# Designing a minibinder for a MarR family regulator

The binder covers a mostly helical surface of a MarR family winged helix-turn-helix transcriptional regulator from Ferrovibrio sp. Methionines and other nonpolar side chains lie there among arginines and lysines. Nothing here is measured experimentally: all structures and effects on binding are computational predictions.

Target sequence: MAKSTAKTGTGAVRERTGEALPVLDLRFRIINKIGMIDMLSAGIATRLLETLDLPAPLFGLLHHFAENPDTPRTVTLLAKTMQVPQPGVTKRVQKLLKRGFLREAPSPNDARKKLLFITPEGRALHVRAIRLLVPAAVEIFADWEDGELMRLMAQLERVKTALDQRS

Starting binder, 85 residues: DELIEEIIFFFIFFYFRFGRPGRDDDDDEDVYEQFIKFLDKVLDGDDDEDVREMVEVLKEFFGISSDEAKEELRRFAREWKRKQR

Predicted complex (target, then binder):
């Protein structure tokens, strides 16, 4: 039997939620909860990065480059890797190019294709962003034991592996 | 109620992540930006197609009136914004 904790104004909603619905399956709720955590984390990052004039989506793109700075990337590959529609990736890339945090170079095999690289200024901005973001992550988990953190990471890796295999 | 919040979040997230029917008014924004803008539209009371679509989804899923669905959606938006400080 489903729990009901709200009374006024939401009584009909809570009665409907008590039924056995597919969206209440725990596996589905876990996936949904991961999405909620991602959105809440994006909000925190947005606030922390305001002093750098660095929206969270631009940080995400910059972080992607900073982890493998020598790997050649195109907008098409970035859209696939980051699972963002290509127009959105193009817009973010243009913003970082305009601010000097990315640069373009012609592909050695096809001069019409542009390869993207992080600049030294982009790497410096990424370091500044990380210095703001890491302490916030530490604070979120301040009450956690190392064993709890390791177990959570291990389970998240299992989920990620399962999702990767479906690509 | 946490469950209600989860269900409403799912419908909003799914709507912006996997498709808006026949509409592409923010085709190059990421899902986070679309989600926050959507919550702002809900709270501002604007007549918006995405808000109307979500009201209909909640009406059908919960079996409630349009006014009740609008109130649940506004409650979700207020609570989400409060969490973001």
């Amino acid at each position: 039997m489903a729990k009901s904790t709200a009374k006024t104004g939401t009584g009909a909603v809570r009665e409907r939620t008590g039924e056995a619905l597919p969206v209440l399956d725990l596996r589905f709720r876990i996936i949904n909860k991961i999405g909620m955590i991602d959105m809440l984390s994006a909000g925190i990052a947005t606030r922390l990065l305001e002093t750098l004039d660095l929206p969270a989506p631009l940080f995400g793109l910059l972080h992607h480059f900073a982890e493998n700075p020598d790997t050649p990337r195109t907008v098409t590959l970035l859209a696939k890797t980051m699972q963002v529609p290509q127009p959105g990736v193009t817009k973010r890339v243009q913003k970082l190019l305009k601010r000097g945090f990315l640069r373009e170079a012609p592909s050695p095999n096809d001069a019409r294709k542009k390869l993207l690289f992080i600049t030294p200024e982009g790497r410096a901005l990424h370091v500044r962003a990380i210095r703001l973001l890491v302490p916030a992550a530490v604070e979120i988990f301040a009450d956690w034991e190392d064993g709890e953190l390791m177990r959570l990471m291990a389970q998240l890796e299992r989920v990620k592996t399962a999702l990767d295999q479906r690509s | 109620d946490e469950l209600i919040e989860e269900i409403i979040f799912f419908f909003i997230f799914f709507y912006f992540r996997f498709g808006r029917p026949g509409r592409d008014d923010d085709d190059d924004e990421d899902v986070y930006e679309q989600f926050i803008k959507f919550l702002d539209k809900v709270l501002d009371g604007d007549d918006d197609e995405d808000v109307r679509e979500m009201v209909e989804v909640l009406k059908e899923f919960f079996g409630i009136s349009s006014d009740e669905a609008k109130e649940e959606l506004r409650r979700f938006a207020r609570e989400w914004k409060r969490k973001q400080r």

Each variant is made from the running best and compared with it. Substitutions are always in the binder, and the residues they contact belong to the target.

## Around the target's central helix

What does E2->R/Y32->F/Q84->K do? E2 forms a salt bridge with target K33, Y32 rests against M39, A42 and G43, and Q84 has a backbone hydrogen bond with R47. The variant ranks far lower, and no reliable pose emerges. Placing positive charges near K33 and R47 may cause repulsion, though the lost tyrosine hydroxyl could also matter.

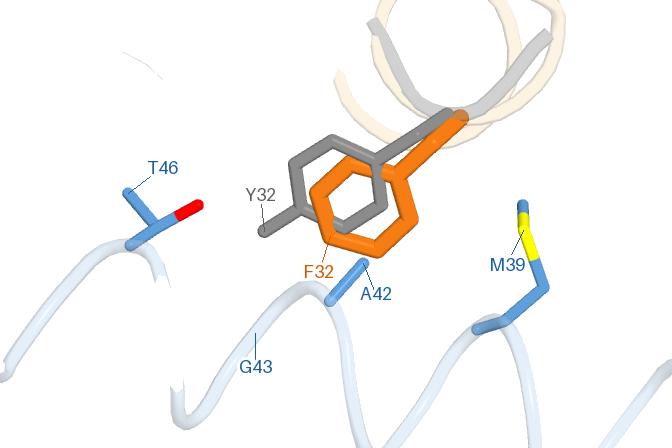
Y32->F overlaid on the earlier pose near target M39, A42, G43 and T46, with the old side chain gray, the new one orange and the target blue. These views use one predicted model apiece and draw its polar contacts as dashes; a bond that most other predictions lack is treated as absent in the text.

How does F13->R/D24->P fare? Neither F13, in the first helix, nor loop residue D24 holds a steady target contact. Predicted binding is improved, and this becomes the running best. R13 grazes G35 and M39, and binder F62 gains contact with T17. These small changes explain little, although proline may stiffen the loop.

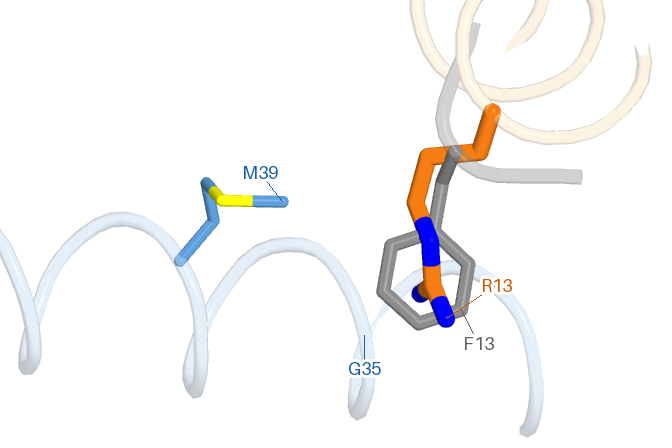
F13->R beside target G35 and M39.

What follows from F10->I/E72->Y? F10 lies against target F28, while E72, in the fourth helix, hydrogen bonds to T10 and touches V13. Predicted affinity decreases. I10 keeps F28 and adds N32, but Y72 only brushes G9, and binder E6 loses its hydrogen bond with N32. The lost polar contacts may be responsible.

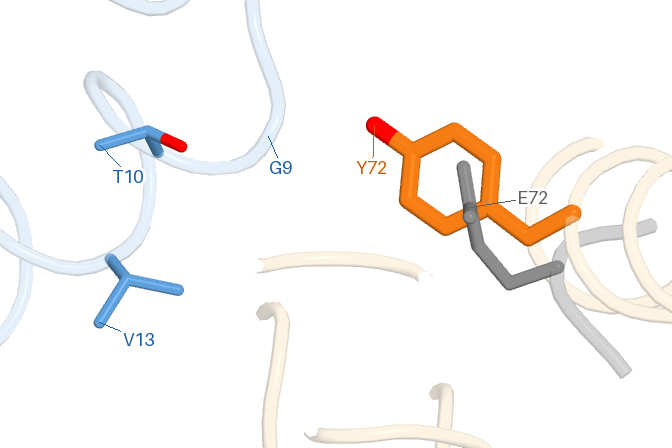
E72->Y with target G9, T10 and V13.

And F9->R/E72->Y/R75->N? F9 covers target G35, M36 and M39; E72 and R75 both hydrogen bond to T10. The combination is predicted to be strongly deleterious and yields no dependable pose. A charged arginine probably suits the methionine patch poorly, but both T10 partners change too.

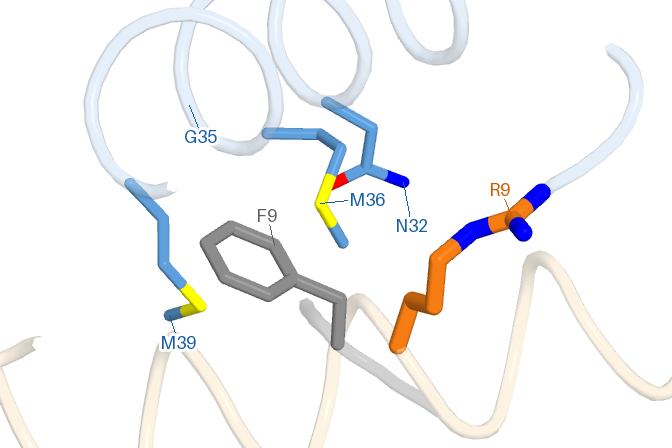
F9->R near target N32, G35, M36 and M39.

## The third helix, acidic loop and chain ends

What is the effect of R13->H/F62->S? R13 skims target G35 and M39, and F62, in the third helix, sits against V13, R16 and T17. Predicted binding is essentially unchanged. H13 makes no lasting contact, while S62 still meets V13 and has a backbone hydrogen bond with R16, suggesting that the ring is dispensable.

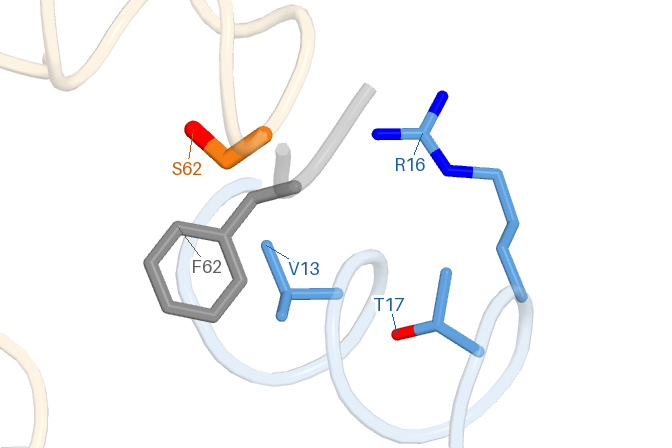
F62->S with target V13, R16 and T17.

Where does K83->F/Q84->L rank? At the end of the fourth helix, K83 touches target L40 and Q84 touches G43. The variant ranks about level with the running best. Both new side chains lean on L40, but binder I7 loses T17 and R75 loses T10, perhaps offsetting any gain.

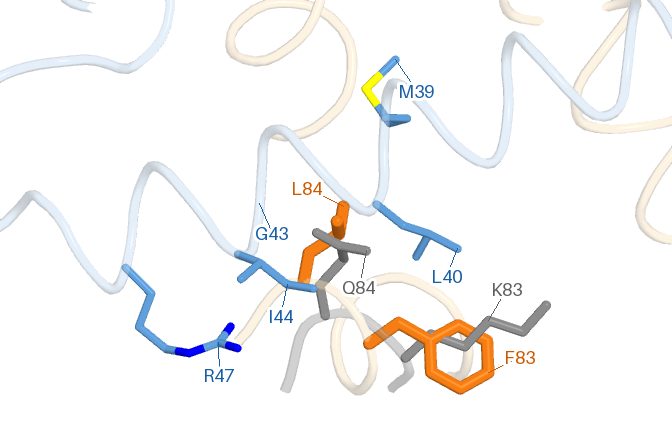
K83->F/Q84->L beside target M39, L40, G43, I44 and R47.

What about L3->E/D27->G/R85->Q? L3 contacts target L24 and R29, loop residue D27 meets P85, and terminal R85 barely reaches R47. Predicted affinity increases, so these substitutions are carried forward. E3 keeps L24 and forms a salt bridge with R29, G27 makes a backbone hydrogen bond to R92, and binder D26 now pairs backbone to backbone with G88. Q85 has no steady partner. Better charge matching and a more pliable loop are both plausible reasons.

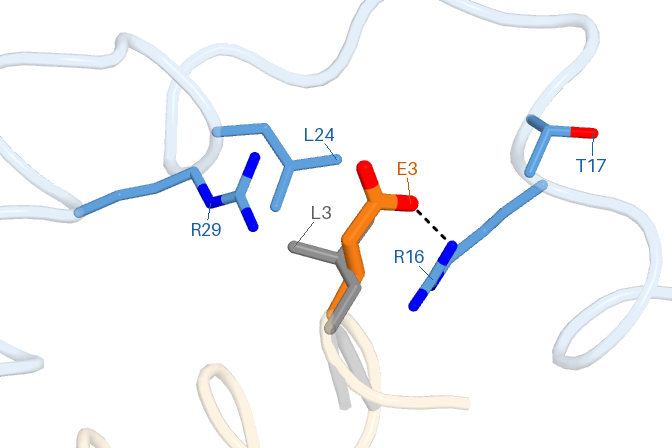
L3->E with target R16, T17, L24 and R29.

What happens with V31->L/Q84->L? V31, in the second helix, hardly touches target M39, and Q84 has a backbone hydrogen bond with R47. The pair is predicted to be beneficial and joins the running best. Both leucines pack against M39, and L84 also reaches L40 while keeping the R47 bond. Fuller burial of the methionine is a likely reason, though Q84->L brought no gain alongside K83->F and neither leucine is tested alone.

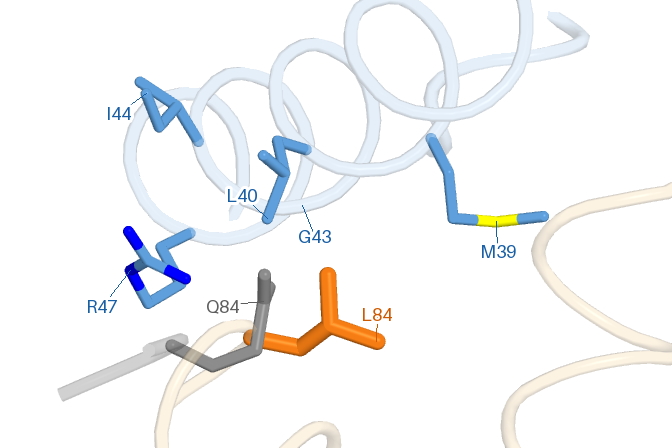
Q84->L with target M39, L40, G43, I44 and R47.

## The margins of the interface

Does I12->V/F16->L matter? Both positions are in the first helix, without steady target contacts. The change is predicted to be neutral. The smaller side chains also stay clear of the target, which probably explains the tolerance.

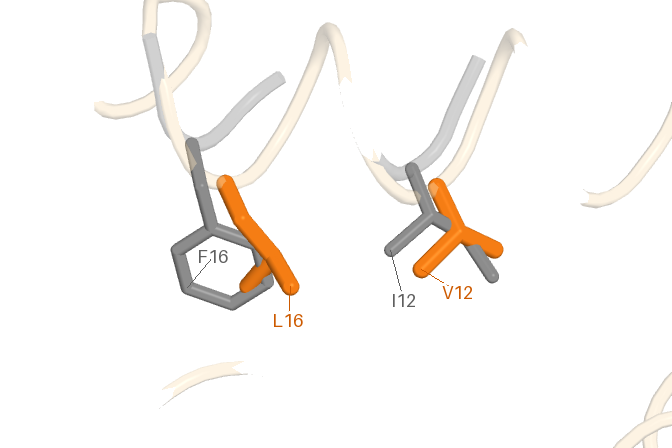
I12->V/F16->L, with no target residue close enough to draw.

What comes of K70->R/R75->K? In the fourth helix, K70 has no regular partner and R75 just brushes target T10. The ranking hardly moves. Neither replacement engages the target, and both preserve the charge.

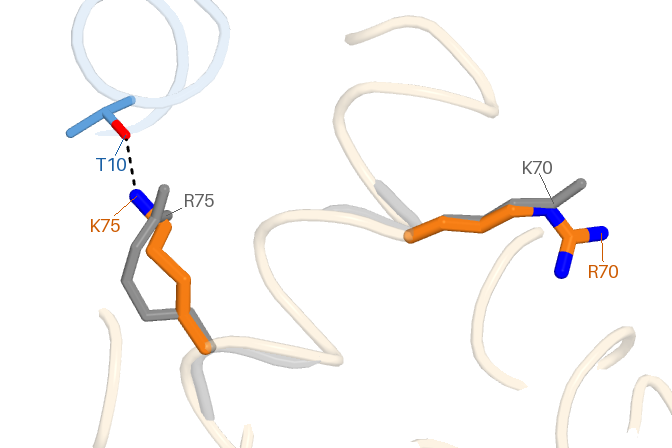
K70->R/R75->K near target T10.

How is E29->R/L58->I received? Loop residue E29 grazes target R92, while L58 in the third helix has no stable target contact. The variant is inferior by the score. R29 of the binder still grazes R92, but G27 loses its bond to that residue, G27 replaces D26 as the partner of G88, and L31 slips off M39. A positive charge beside R92 may unsettle the loop.

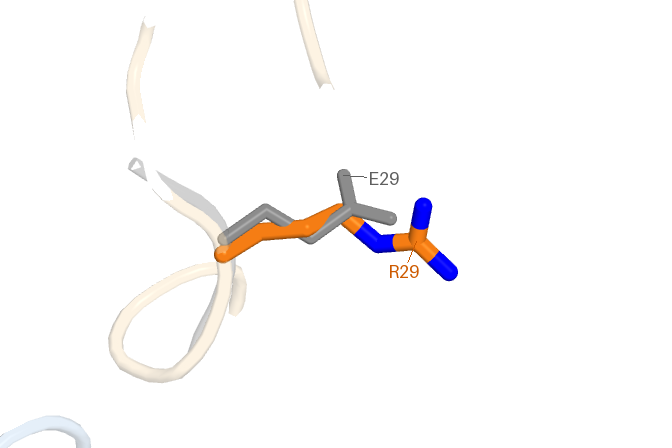
E29->R, with no target residue near enough to show.

## The aromatic side chains and their neighbours

What does F9->I/F62->Y bring? F9 spans target G35, M36 and M39, and F62 rests on V13 and T17. Predicted binding is reduced. I9 retains only M36 and Y62 only V13, and a new salt bridge from binder R13 to target D38 does not compensate. Isoleucine may be too small to cover the patch, though the tyrosine could contribute.

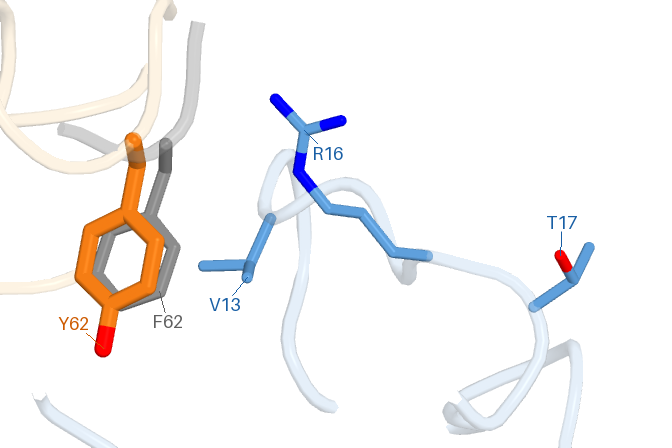
F62->Y beside target V13, R16 and T17.

How does D44->N/F62->L/D67->E compare? Of these, only F62 steadily contacts the target, at V13 and T17. Predicted affinity stays about the same. L62 barely meets V13 and binder E72 loses its bond to T10, so these contacts appear to contribute little here.

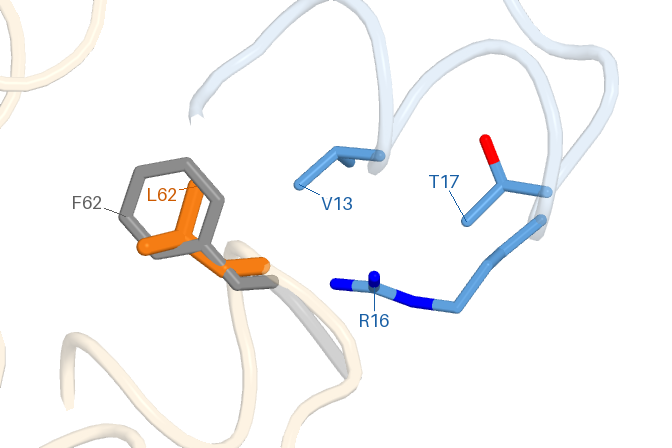
F62->L with target V13, R16 and T17.

What results from E29->K/L84->F? E29 lightly touches target R92; L84 packs against M39 and L40 and has a backbone bond with R47. This variant ranks lower. K29 has no steady contact, and F84 keeps only L40. The ring may fit less well than leucine, and reversing the charge at binder position 29 again accompanies a decline.

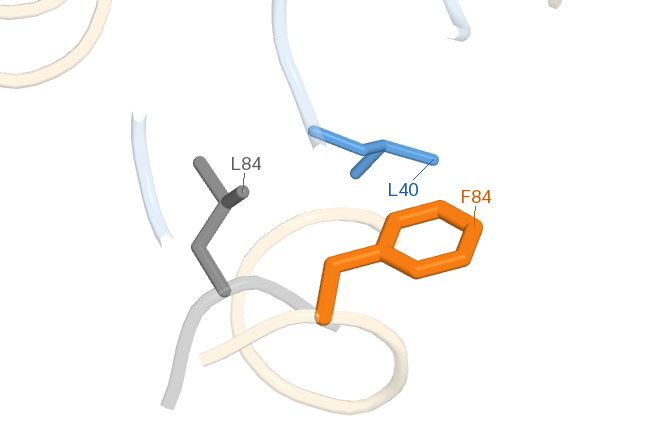
L84->F near target L40, with the old binder overlaid on the new pose.

And E5->Q/F62->L? E5 lies against target M36, and F62 against V13 and T17. The pair is predicted to be roughly neutral. Q5 leaves M36, L62 merely skims V13 and R16, and binder E2 loses its salt bridge with K33. These contacts seem to be secondary.

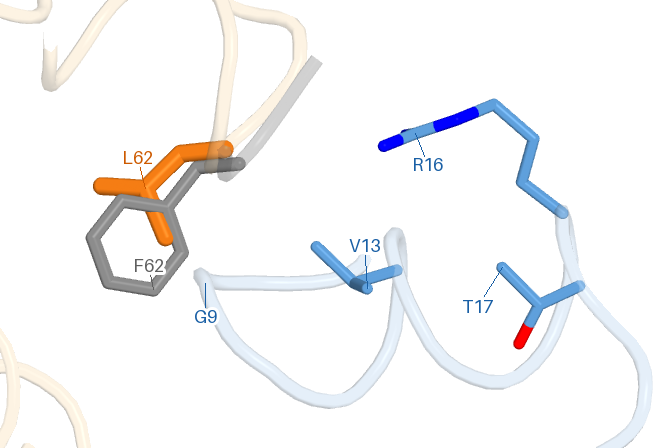
F62->L among target G9, V13, R16 and T17.

What is the effect of D28->S/F61->A? D28 forms a salt bridge with target K91, while F61 rests on L21 and V23 and has a backbone hydrogen bond with R16. Predicted binding changes little. S28 still touches K91, A61 has no steady contact, and binder I64 picks up R16. The contacts do not readily explain why so much can be removed.

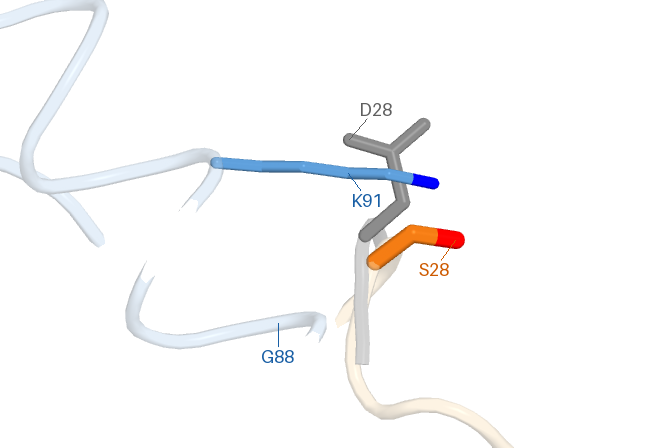
D28->S beside target G88 and K91.

How does D25->E/F61->W/W80->F turn out? D25 brushes target P85, F61 meets R16, L21 and V23, and W80 in the fourth helix spreads over M36, M39 and L40. Predicted affinity decreases sharply. F80 gives up M36, W61 keeps only V23, and the loop loses contacts with G88 and K91. Since alanine is tolerated at 61, its lost contacts are an unlikely cause; crowding by W61, the smaller ring at 80 or the disturbed loop are more plausible.

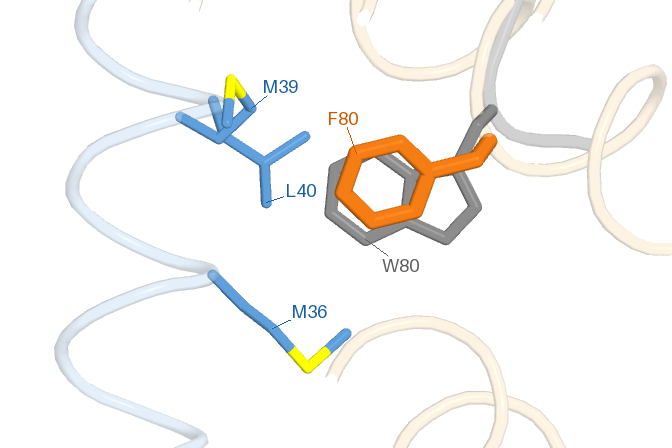
W80->F with target M36, M39 and L40.

What does E5->I/I7->L/F9->Q do? Along the first helix, E5 touches target M36, I7 contacts V23 and L24, and F9 covers G35, M36 and M39. The variant is far inferior by the score. I5 has no steady partner, L7 keeps only V23, and Q9 only M36. Thinner nonpolar packing is the likely cause, consistent with the other variants that replace F9.

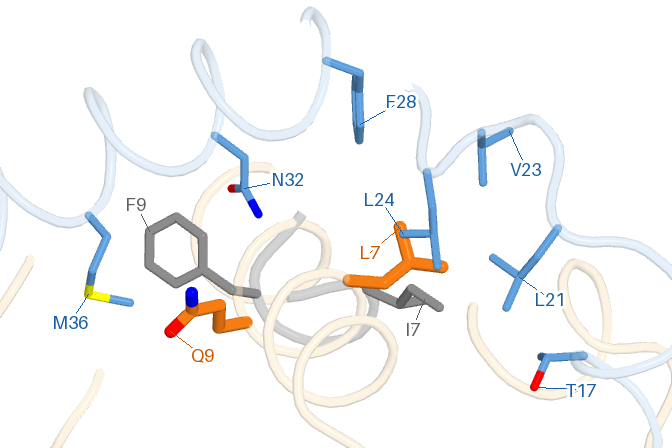
I7->L/F9->Q with target T17, L21, V23, L24, F28, N32 and M36.

## What the predictions favor

The best design overall carries L3->E/F13->R/D24->P/D27->G/V31->L/Q84->L/R85->Q. It ranks far higher than the start, and its interface is predicted with confidence.

Final sequence: DEEIEEIIFFFIRFYFRFGRPGRPDDGDEDLYEQFIKFLDKVLDGDDDEDVREMVEVLKEFFGISSDEAKEELRRFAREWKRKLQ

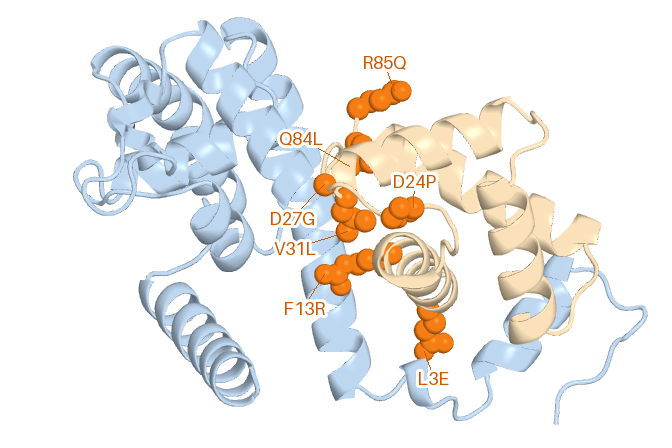
The final complex, with the target pale blue, the binder pale orange and side chains that differ from the start as orange spheres.

The predictions favor a nonpolar cover over target M36, M39 and L40: aromatic F9 and W80, leucines at 31 and 84, and Y32 and F35 against M39. Binder I7 and F10 extend this surface to target V23, L24 and F28. Around it, the basic rim appears to suit acidic side chains, with binder E2, E3 and E6 near target R29 and K33, and an acidic loop whose G27 lies by target R92.

Binder position 62 accepts smaller side chains, as does 61, and conservative changes away from the interface matter little. Replacing F9, shrinking W80, putting tyrosine at 72, and adding positive charge at binder positions 2, 29 or 84 all accompany poorer predictions. Each is tested only alongside other substitutions, so these are patterns to avoid rather than isolated effects.